# A minibinder against a PIN domain nuclease

The starting design is a 94-residue minibinder that lays its N-terminal loop and first two helices against a PIN domain nuclease, a toxin-antitoxin component from Alphaproteobacteria. Nothing here comes from an experiment: all structures and all effects on binding are computed.

Target sequence: MSNRVVLDASALLALIKNEPGAPLVAAALPDSMMSTVNYAEVLGKLSDDGWPHDVAANAVRSLGFEVVDFNIAQAEAAGRLRSVSRQAGLSLGDRACLALGLASGLAVLTADAAWVRIADQVGLAITDIRNR

Starting design: MNLFAPVLYKFGYYVKKAKKAKTPEEKKAYAKAAGERLLVLAEILDYYRKKGIKAGEQIKILEEALEEFEKVRGDDKELKKIAKEVKRKLKKLR

This is the structural model for those sequences.
Amino acid sequence: MSNRVVLDASALLALIKNEPGAPLVAAALPDSMMSTVNYAEVLGKLSDDGWPHDVAANAVRSLGFEVVDFNIAQAEAAGRLRSVSRQAGLSLGDRACLALGLASGLAVLTADAAWVRIADQVGLAITDIRNR
Amino acid sequence: MNLFAPVLYKFGYYVKKAKKAKTPEEKKAYAKAAGERLLVLAEILDYYRKKGIKAGEQIKILEEALEEFEKVRGDDKELKKIAKEVKRKLKKLR
Repeated sequence: MSNRVVLDASALLALIKNEPGAPLVAAALPDSMMSTVNYAEVLGKLSDDGWPHDVAANAVRSLGFEVVDFNIAQAEAAGRLRSVSRQAGLSLGDRACLALGLASGLAVLTADAAWVRIADQVGLAITDIRNR
Repeated sequence: MNLFAPVLYKFGYYVKKAKKAKTPEEKKAYAKAAGERLLVLAEILDYYRKKGIKAGEQIKILEEALEEFEKVRGDDKELKKIAKEVKRKLKKLR
């Protein structure tokens, strides 16, 4: 009986950068999951920071969260989220994260406060890890 | 970005799980997960070395982590190979 959550790319990056909210993400890692779309975003940011791909991928995968494929049902859900999420400025990657949350029935951790404003409309529990 | 610290945290997590394991199969699985993190830590330090980033403290931490891994690996052939590989990588870092 774990308290499973879905991680947004910004939440995992906050852990890696040791930013506010990092301890909350660290505690959630053993029982967490992330969309392959958001996983790609994290790897891209590490590439921008100069990390060789294999080192970055090995390190990120070693953190123990589950990576979940972005499938057709999730793509359709992400499409449906566009109008609700547009005013909050959420990207396709952000909607992929929310789509995983909806598909799994799990709360979402993010470092982006804008997501909290639309949580009720999306139908998910969303925690801004920086708002403590 | 600091990938060493969170991977080290996961190493410690799996060592703790291995020490508390109820069966030899669970203990081996957790010890293997810990050993895999040691290999990742060594890769990170090799990257630091190639970039000219001084990592003497992190190398000492990896040495200590290997000692903790040795306490949970027992005589398992696969886990001994992991320890040997980490030792080999440590020699290149020194």

The binder's Met1 lies against the target's Leu13, Ile16, Lys17, Lys45, Leu46 and Asp49, and its Leu3 meets a hydrophobic patch formed by Ile16, Leu46, Trp51 and Ala59. Further along, helix 1 passes the target's Leu63 and Pro30. Helix 2 runs from Arg37, which hydrogen-bonds to the backbone of target Ser62, to Tyr47 and Tyr48, which rest on target Trp51. Each candidate is built on the current lead and compared with it.

## 1. N2D/Y47W

This candidate is a better predicted binder and becomes the current lead. Asp2 keeps the backbone hydrogen bond that Asn2 makes with target Ile16. Trp47 gives up the tyrosine's hydrogen bond to target Gly50 but lies across Gly50, Trp51 and Pro52. A broader ring plausibly suits this loop, although either substitution could account for the gain.

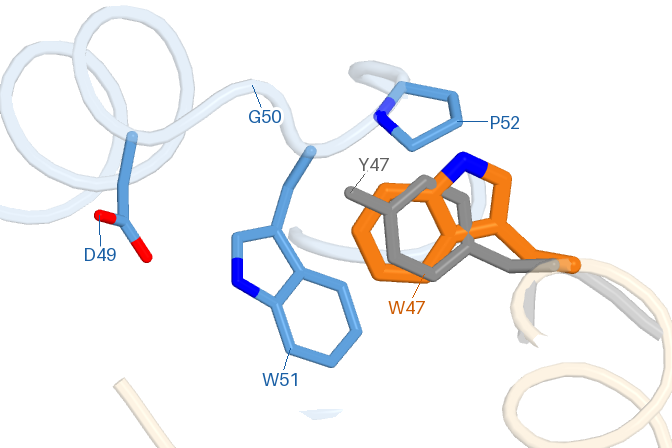
Y47W beside target Gly50, Trp51 and Pro52, with the old side chain gray, the new one orange and target residues blue. Each close-up shows one of several predicted models, with close polar atoms joined by dashes; only those that persist from model to model count as bonds in the text.

## 2. L3E/R37L

The modelled interface deteriorates sharply, and the binder can no longer be placed reliably. Glu3 would bring a charge to the hydrophobic patch around target Ile16 and Leu46, while Leu37 has no side-chain donor to replace the arginine's bond to target Ser62. Either could be responsible.

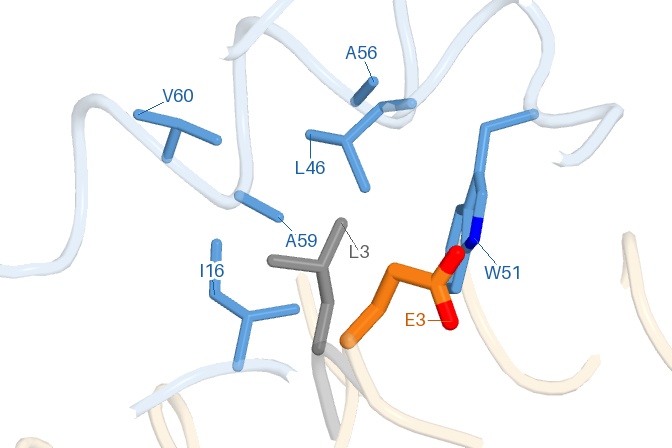
L3E, laid onto the earlier design's pose, among target Ile16, Leu46, Trp51 and Ala59.

## 3. V7I/K10Y

The pair comes out behind in the prediction. Ile7 touches target Ala59 just as valine does. Where Lys10 meets only target Leu63, Tyr10 also reaches Ala26, Leu29 and Pro30 and hydrogen-bonds to the Ala26 backbone. Elsewhere, binder Val40 gains target Ser62 and binder Tyr48 leaves Trp51. These contacts do not explain the loss.

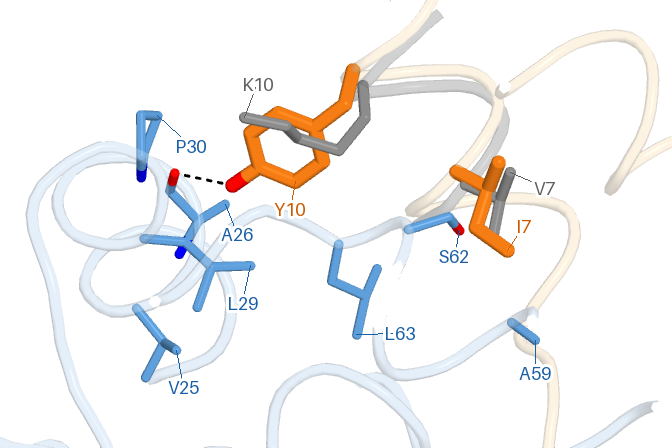
V7I/K10Y with target Ala26, Leu29, Pro30, Ala59 and Leu63.

## 4. L3Q/V40L

A large predicted loss follows, with no dependable arrangement of the complex. Gln3 would put a polar amide where leucine meets hydrophobic target side chains, and Leu40 would add bulk where valine already touches target Asn58 and Ala59. The two effects cannot be separated.

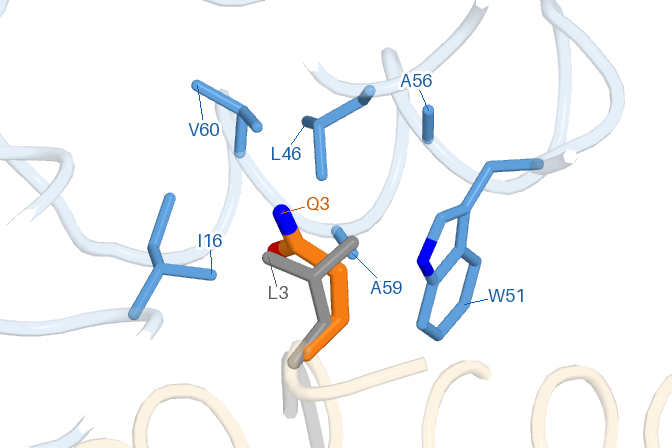
L3Q, superimposed on the earlier design's pose, near target Ile16, Leu46 and Trp51.

## 5. V7F/Y13E

These substitutions are predicted to be highly damaging, and the binding pose becomes uncertain. A phenylalanine may be too large for the space Val7 occupies against target Ala59. Glu13, meanwhile, replaces the ring that rests on target Pro30 with a charged group poorly suited to that role.

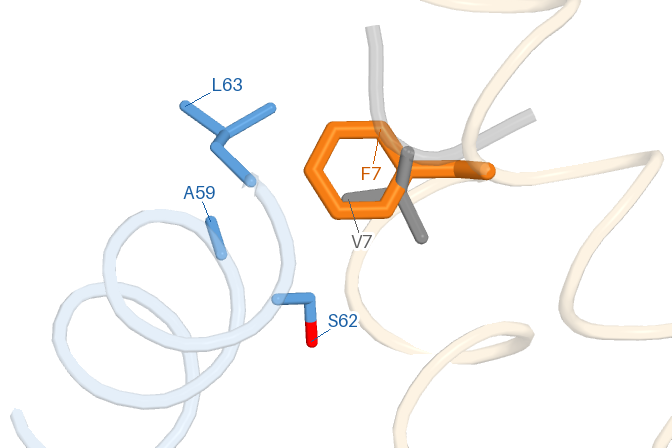
V7F next to target Ala59, Ser62 and Leu63.

## 6. L3I

The isoleucine variant is a poorer predicted binder. Ile3 keeps target Ile16, Trp51 and Ala59 but trades Leu46 and Ala56 for Val60 and Leu63. Binder Ile44 picks up Ala59, while Met1 loses target Leu13, Lys45 and its backbone bond to Asp49. Since the two side chains are isomers, shape is the likely cause: branching nearer the backbone seems to unsettle the N-terminus.

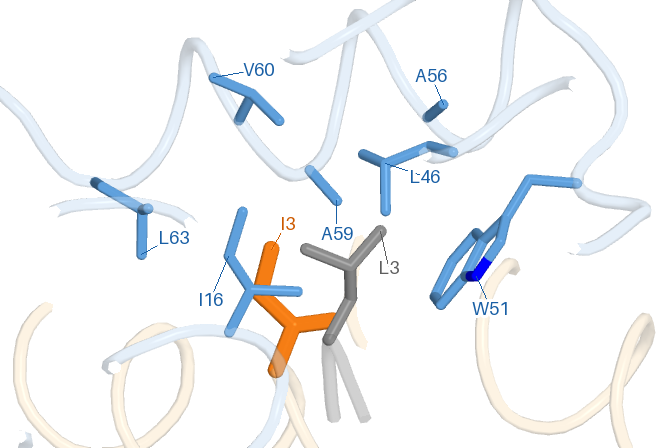
L3I among target Ile16, Leu46, Trp51, Ala56, Val60 and Leu63.

## 7. Y48K/R94Q

The modelled interface improves, and this candidate takes over as the current lead. Lys48 drops the tyrosine's contact with target Trp51, and position 94 has no lasting target contact as either residue. Binder Met1 gains a backbone hydrogen bond to Trp51 and Leu3 reaches target Val60, although the Met1 contact with Leu13 and the Asp2 bond to Ile16 disappear. The benefit may be indirect and cannot be assigned to one substitution.

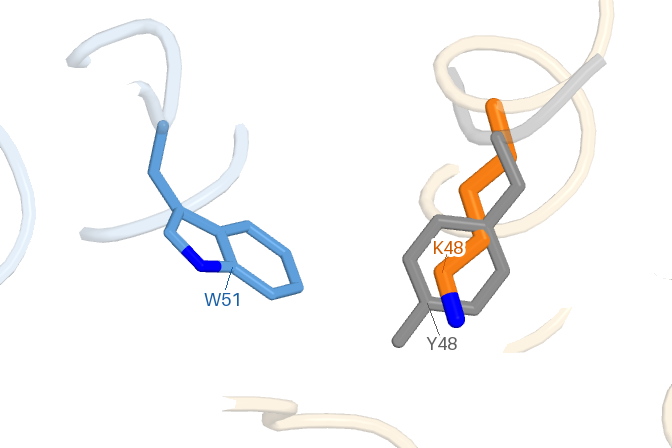
Y48K beside target Trp51.

## 8. P6S/V40F

This candidate falls far behind in the prediction and has no well-defined pose. In the current lead, Pro6 rests on target Leu15 and Val40 on target Ala59. Serine removes a rigid, nonpolar ring near the start of helix 1, and phenylalanine may crowd helix 2 away from the target.

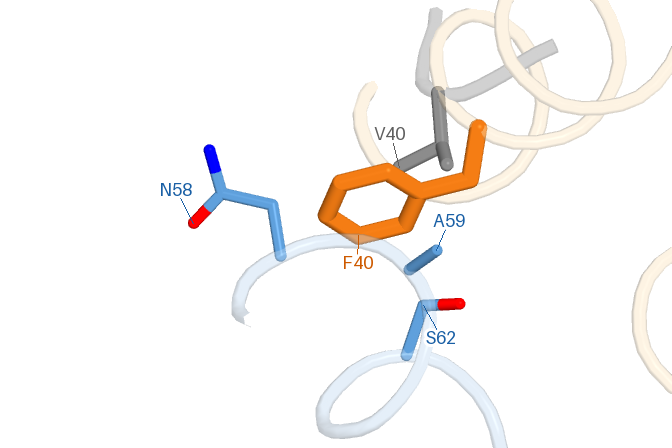
V40F facing target Asn58, Ala59 and Ser62.

## 9. Y9R/E43D

Both substitutions together are predicted to be tolerated, and the current lead stays. Arg9 only grazes target Ala26, where Tyr9 sits. The shorter Asp43 loses the glutamate's hydrogen bond to target Asn58 and hardly reaches Val55. Binder Leu3 and Tyr13 also let go of target Ala56 and Pro30, respectively. The contacts lost here appear dispensable.

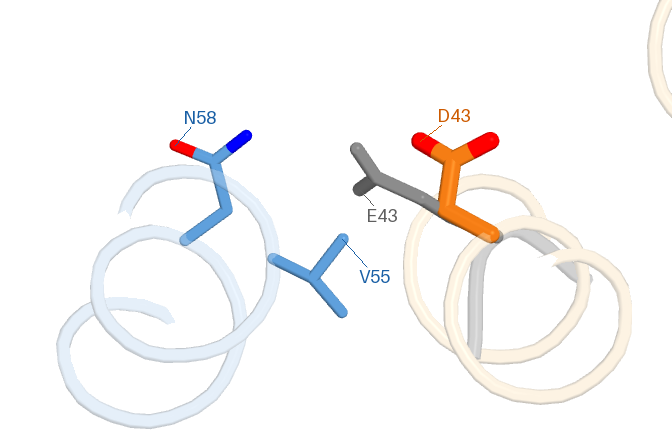
E43D near target Val55 and Asn58.

## 10. E43D/I44T

The result is a much poorer predicted binder. Asp43 again lacks the bond to target Asn58, while Thr44 still touches target Trp51. Binder Trp47 gains Gly50 and Leu3 loses Val60. Because E43D is tolerated in candidate 9, suspicion falls on I44T, whose smaller, polar side chain would cover the indole less well, but it is not tested alone.

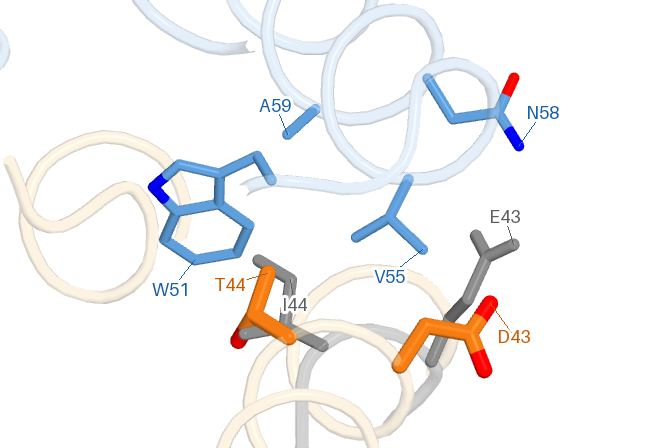
E43D/I44T with target Trp51, Val55, Asn58 and Ala59.

## 11. P6A

This single substitution brings a large predicted loss. Ala6 gives up the proline's contact with target Leu15 and merely brushes Leu63. Binder Leu3 forms a backbone hydrogen bond with target Ile16, but Met1 comes away from Ile16, Lys17 and Lys45. Proline's constrained backbone probably helps hold the N-terminus in place, which would also fit candidate 8.

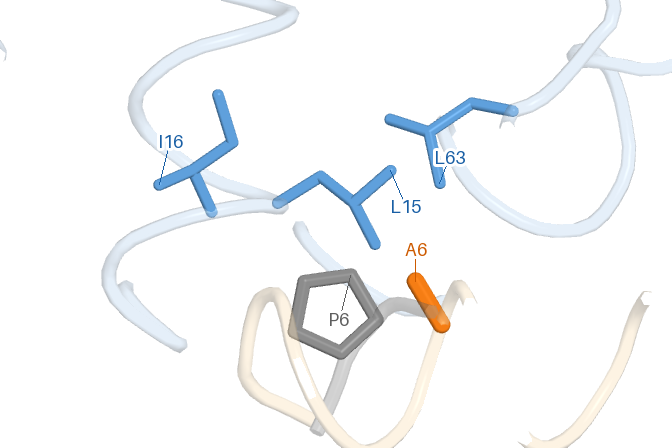
P6A near target Leu15, Ile16 and Leu63.

## 12. E43Q

Predicted binding is essentially unchanged, so the substitution is not kept. Gln43 preserves both the contact with target Val55 and the hydrogen bond to Asn58, suggesting that the negative charge is unnecessary. Binder Val40 gains Asn58, while Leu3 and Tyr13 lose target Val60 and Pro30, respectively.

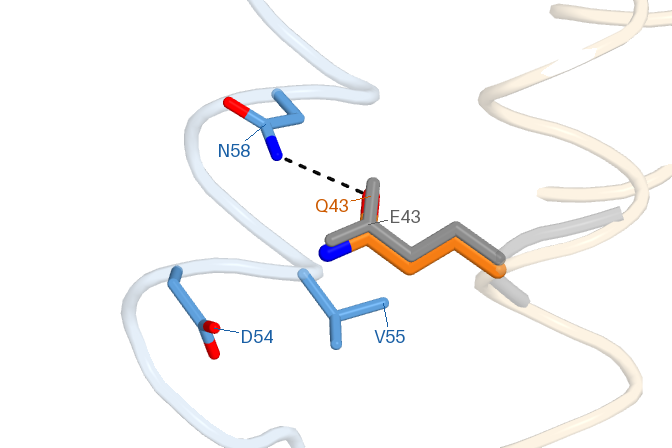
E43Q beside target Asp54, Val55 and Asn58.

## 13. R37F

The modelled interface deteriorates severely, leaving no trustworthy pose. Arg37 both leans on target Ser62 and hydrogen-bonds to its backbone, near the end of a target helix where exposed carbonyls can welcome a positive donor. Phenylalanine offers neither charge nor donor, and the same is true of the leucine in candidate 2.

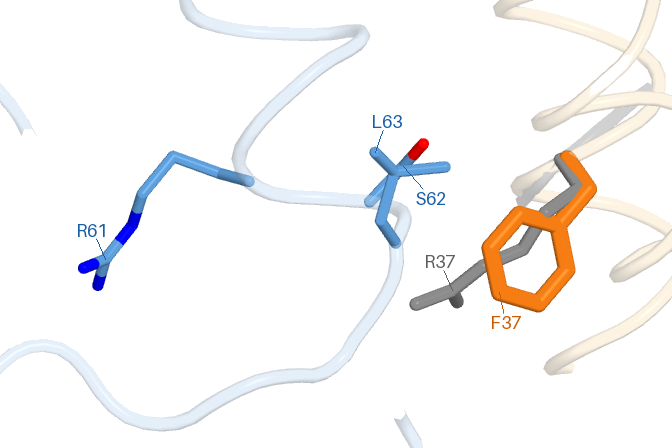
R37F next to target Arg61, Ser62 and Leu63.

## 14. Y9F

The prediction comes out about level, and Tyr9 is retained. Phe9 rests on target Ala26 as the tyrosine does, so the hydroxyl seems to add little. Together with the arginine in candidate 9, this suggests a permissive position.

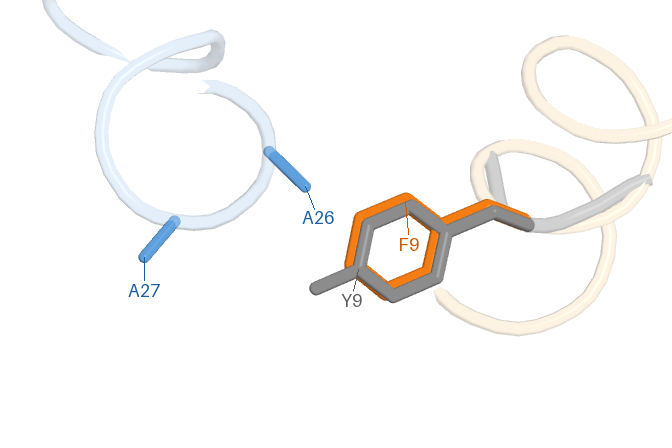
Y9F beside target Ala26 and Ala27.

## 15. V40A

Alanine is predicted to be damaging here. It loses the valine's contact with target Ala59 and only skims Asn58 and Ser62. Binder Val7 gains Ser62, but Leu3, Tyr9 and Tyr13 lose target Ala56, Ala26 and Pro30, respectively. Alanine probably underfills the site, and the larger residues in candidates 4 and 8 may overfill it, though both come with another substitution.

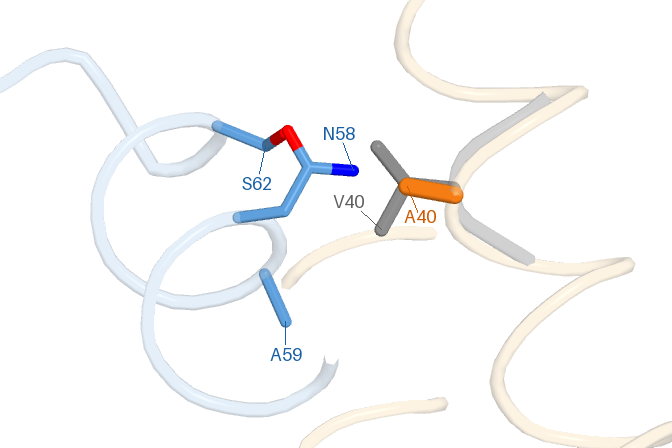
V40A facing target Asn58, Ala59 and Ser62.

## 16. E43N/W47Y

This pair comes out behind the current lead in the prediction. Asn43 loses the bond to target Asn58 and scarcely meets Val55. Tyr47 touches target Gly50, Trp51 and Pro52 and restores the bond to Gly50, while binder Leu3, Tyr9 and Tyr13 each shed a contact. As a short residue at 43 is tolerated in candidate 9, the smaller ring at 47 is the likelier cause, though unproven.

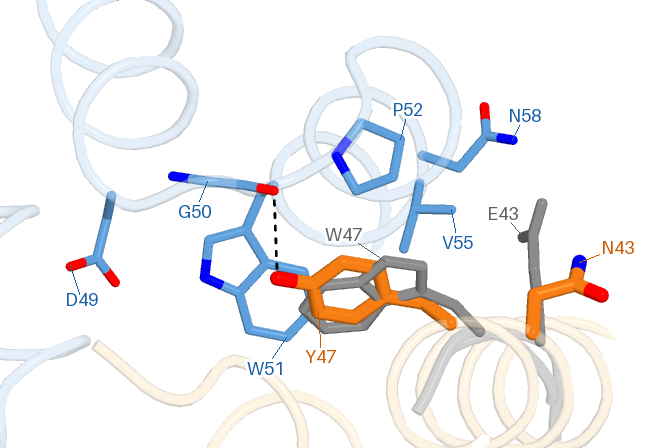
E43N/W47Y with target Gly50, Trp51, Pro52, Val55 and Asn58.

## 17. W47E

The glutamate gives a predicted loss. Glu47 still touches target Trp51 and Pro52, but presumably covers them less well than an indole does. Binder Leu3 loses target Ala56 and Val60. New contacts, from binder Lys51 to the target's Gly50 backbone and from Val40 to Asn58, do not compensate.

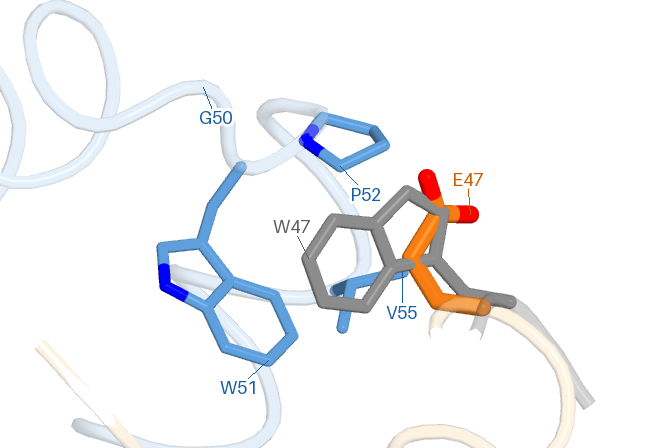
W47E against target Gly50, Trp51, Pro52 and Val55.

## 18. M1N/L3K

This candidate is a far poorer predicted binder, and its position on the target is unresolved. Asn1 lacks the long nonpolar chain that Met1 lays against target Ile16, Lys17, Lys45 and Leu46. Lys3 would carry a charge into the neighbouring hydrophobic patch. Both are plausible causes.

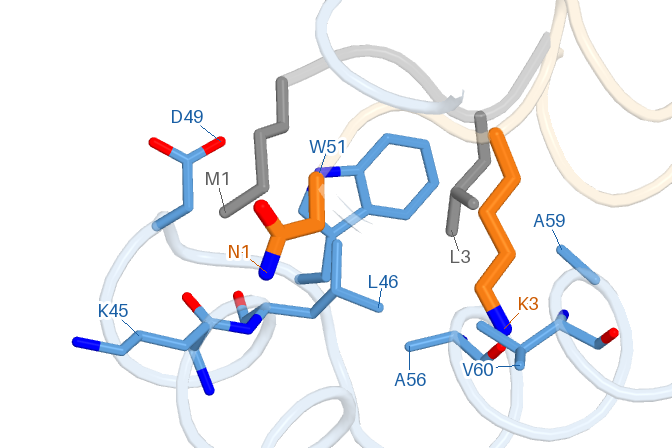
M1N/L3K, laid onto the earlier design's pose, near target Lys45, Leu46, Asp49 and Trp51.

## 19. K10M

Methionine is predicted to be advantageous, and the candidate becomes the current lead. Met10 keeps the lysine's contact with target Leu63 and adds Leu29 and Pro30, while binder Asp2 regains its backbone bond to target Ile16. A flexible, uncharged chain seems to suit this nonpolar surface. Tyr10 reaches the same residues in candidate 3 without a gain, so either its bulk or the accompanying V7I may be the obstacle there.

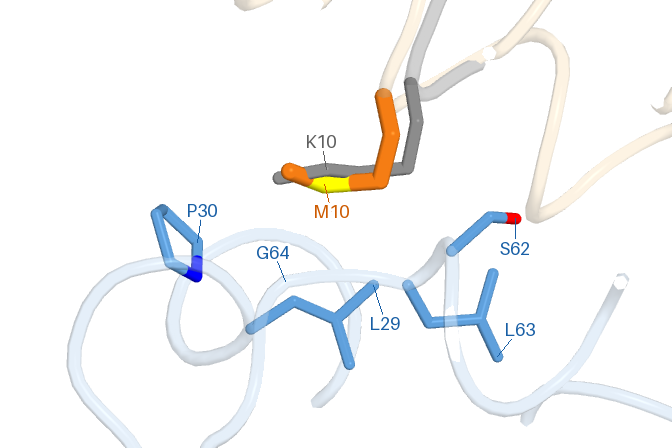
K10M beside target Leu29, Pro30 and Leu63.

## The resulting design

The best design is candidate 19, which carries N2D/K10M/Y47W/Y48K/R94Q. It is a much better predicted binder than the starting design, and its interface is modelled with confidence.

Final sequence: MDLFAPVLYMFGYYVKKAKKAKTPEEKKAYAKAAGERLLVLAEILDWKRKKGIKAGEQIKILEEALEEFEKVRGDDKELKKIAKEVKRKLKKLQ

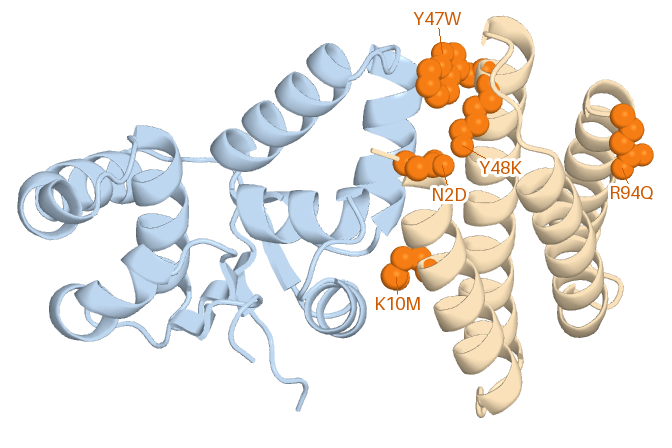
The whole final complex, with the target pale blue, the binder pale orange and side chains that differ from the start as orange spheres.

## What the predictions favor on this target

The predictions favor a well-seated binder N-terminus. Met1 lies along the target's Ile16, Lys17, Lys45 and Leu46, Leu3 fills the patch between Ile16, Leu46, Trp51 and Ala59, and Pro6 appears to hold this segment in place. Even isoleucine at 3 is a predicted loss, and every candidate with a polar or charged residue there fares much worse, always alongside a second substitution. Further along helix 1, methionine is preferred at 10, against target Leu29, Pro30 and Leu63.

On helix 2, the favored residues are arginine at 37 for the backbone of target Ser62, valine at 40 against Ala59, and isoleucine at 44 and tryptophan at 47 over Trp51, with the evidence for 44 coming from a paired change. Binder positions 9 and 43 accept some variation, and 48 needs no target contact.

The changes to avoid are polarity at 3, removal of the proline at 6, a nonpolar residue at 37, alanine at 40, glutamate at 47 and, less certainly, added bulk at 7 or 40. An extra hydrogen bond or a wider spread of contacts does not by itself bring a predicted gain.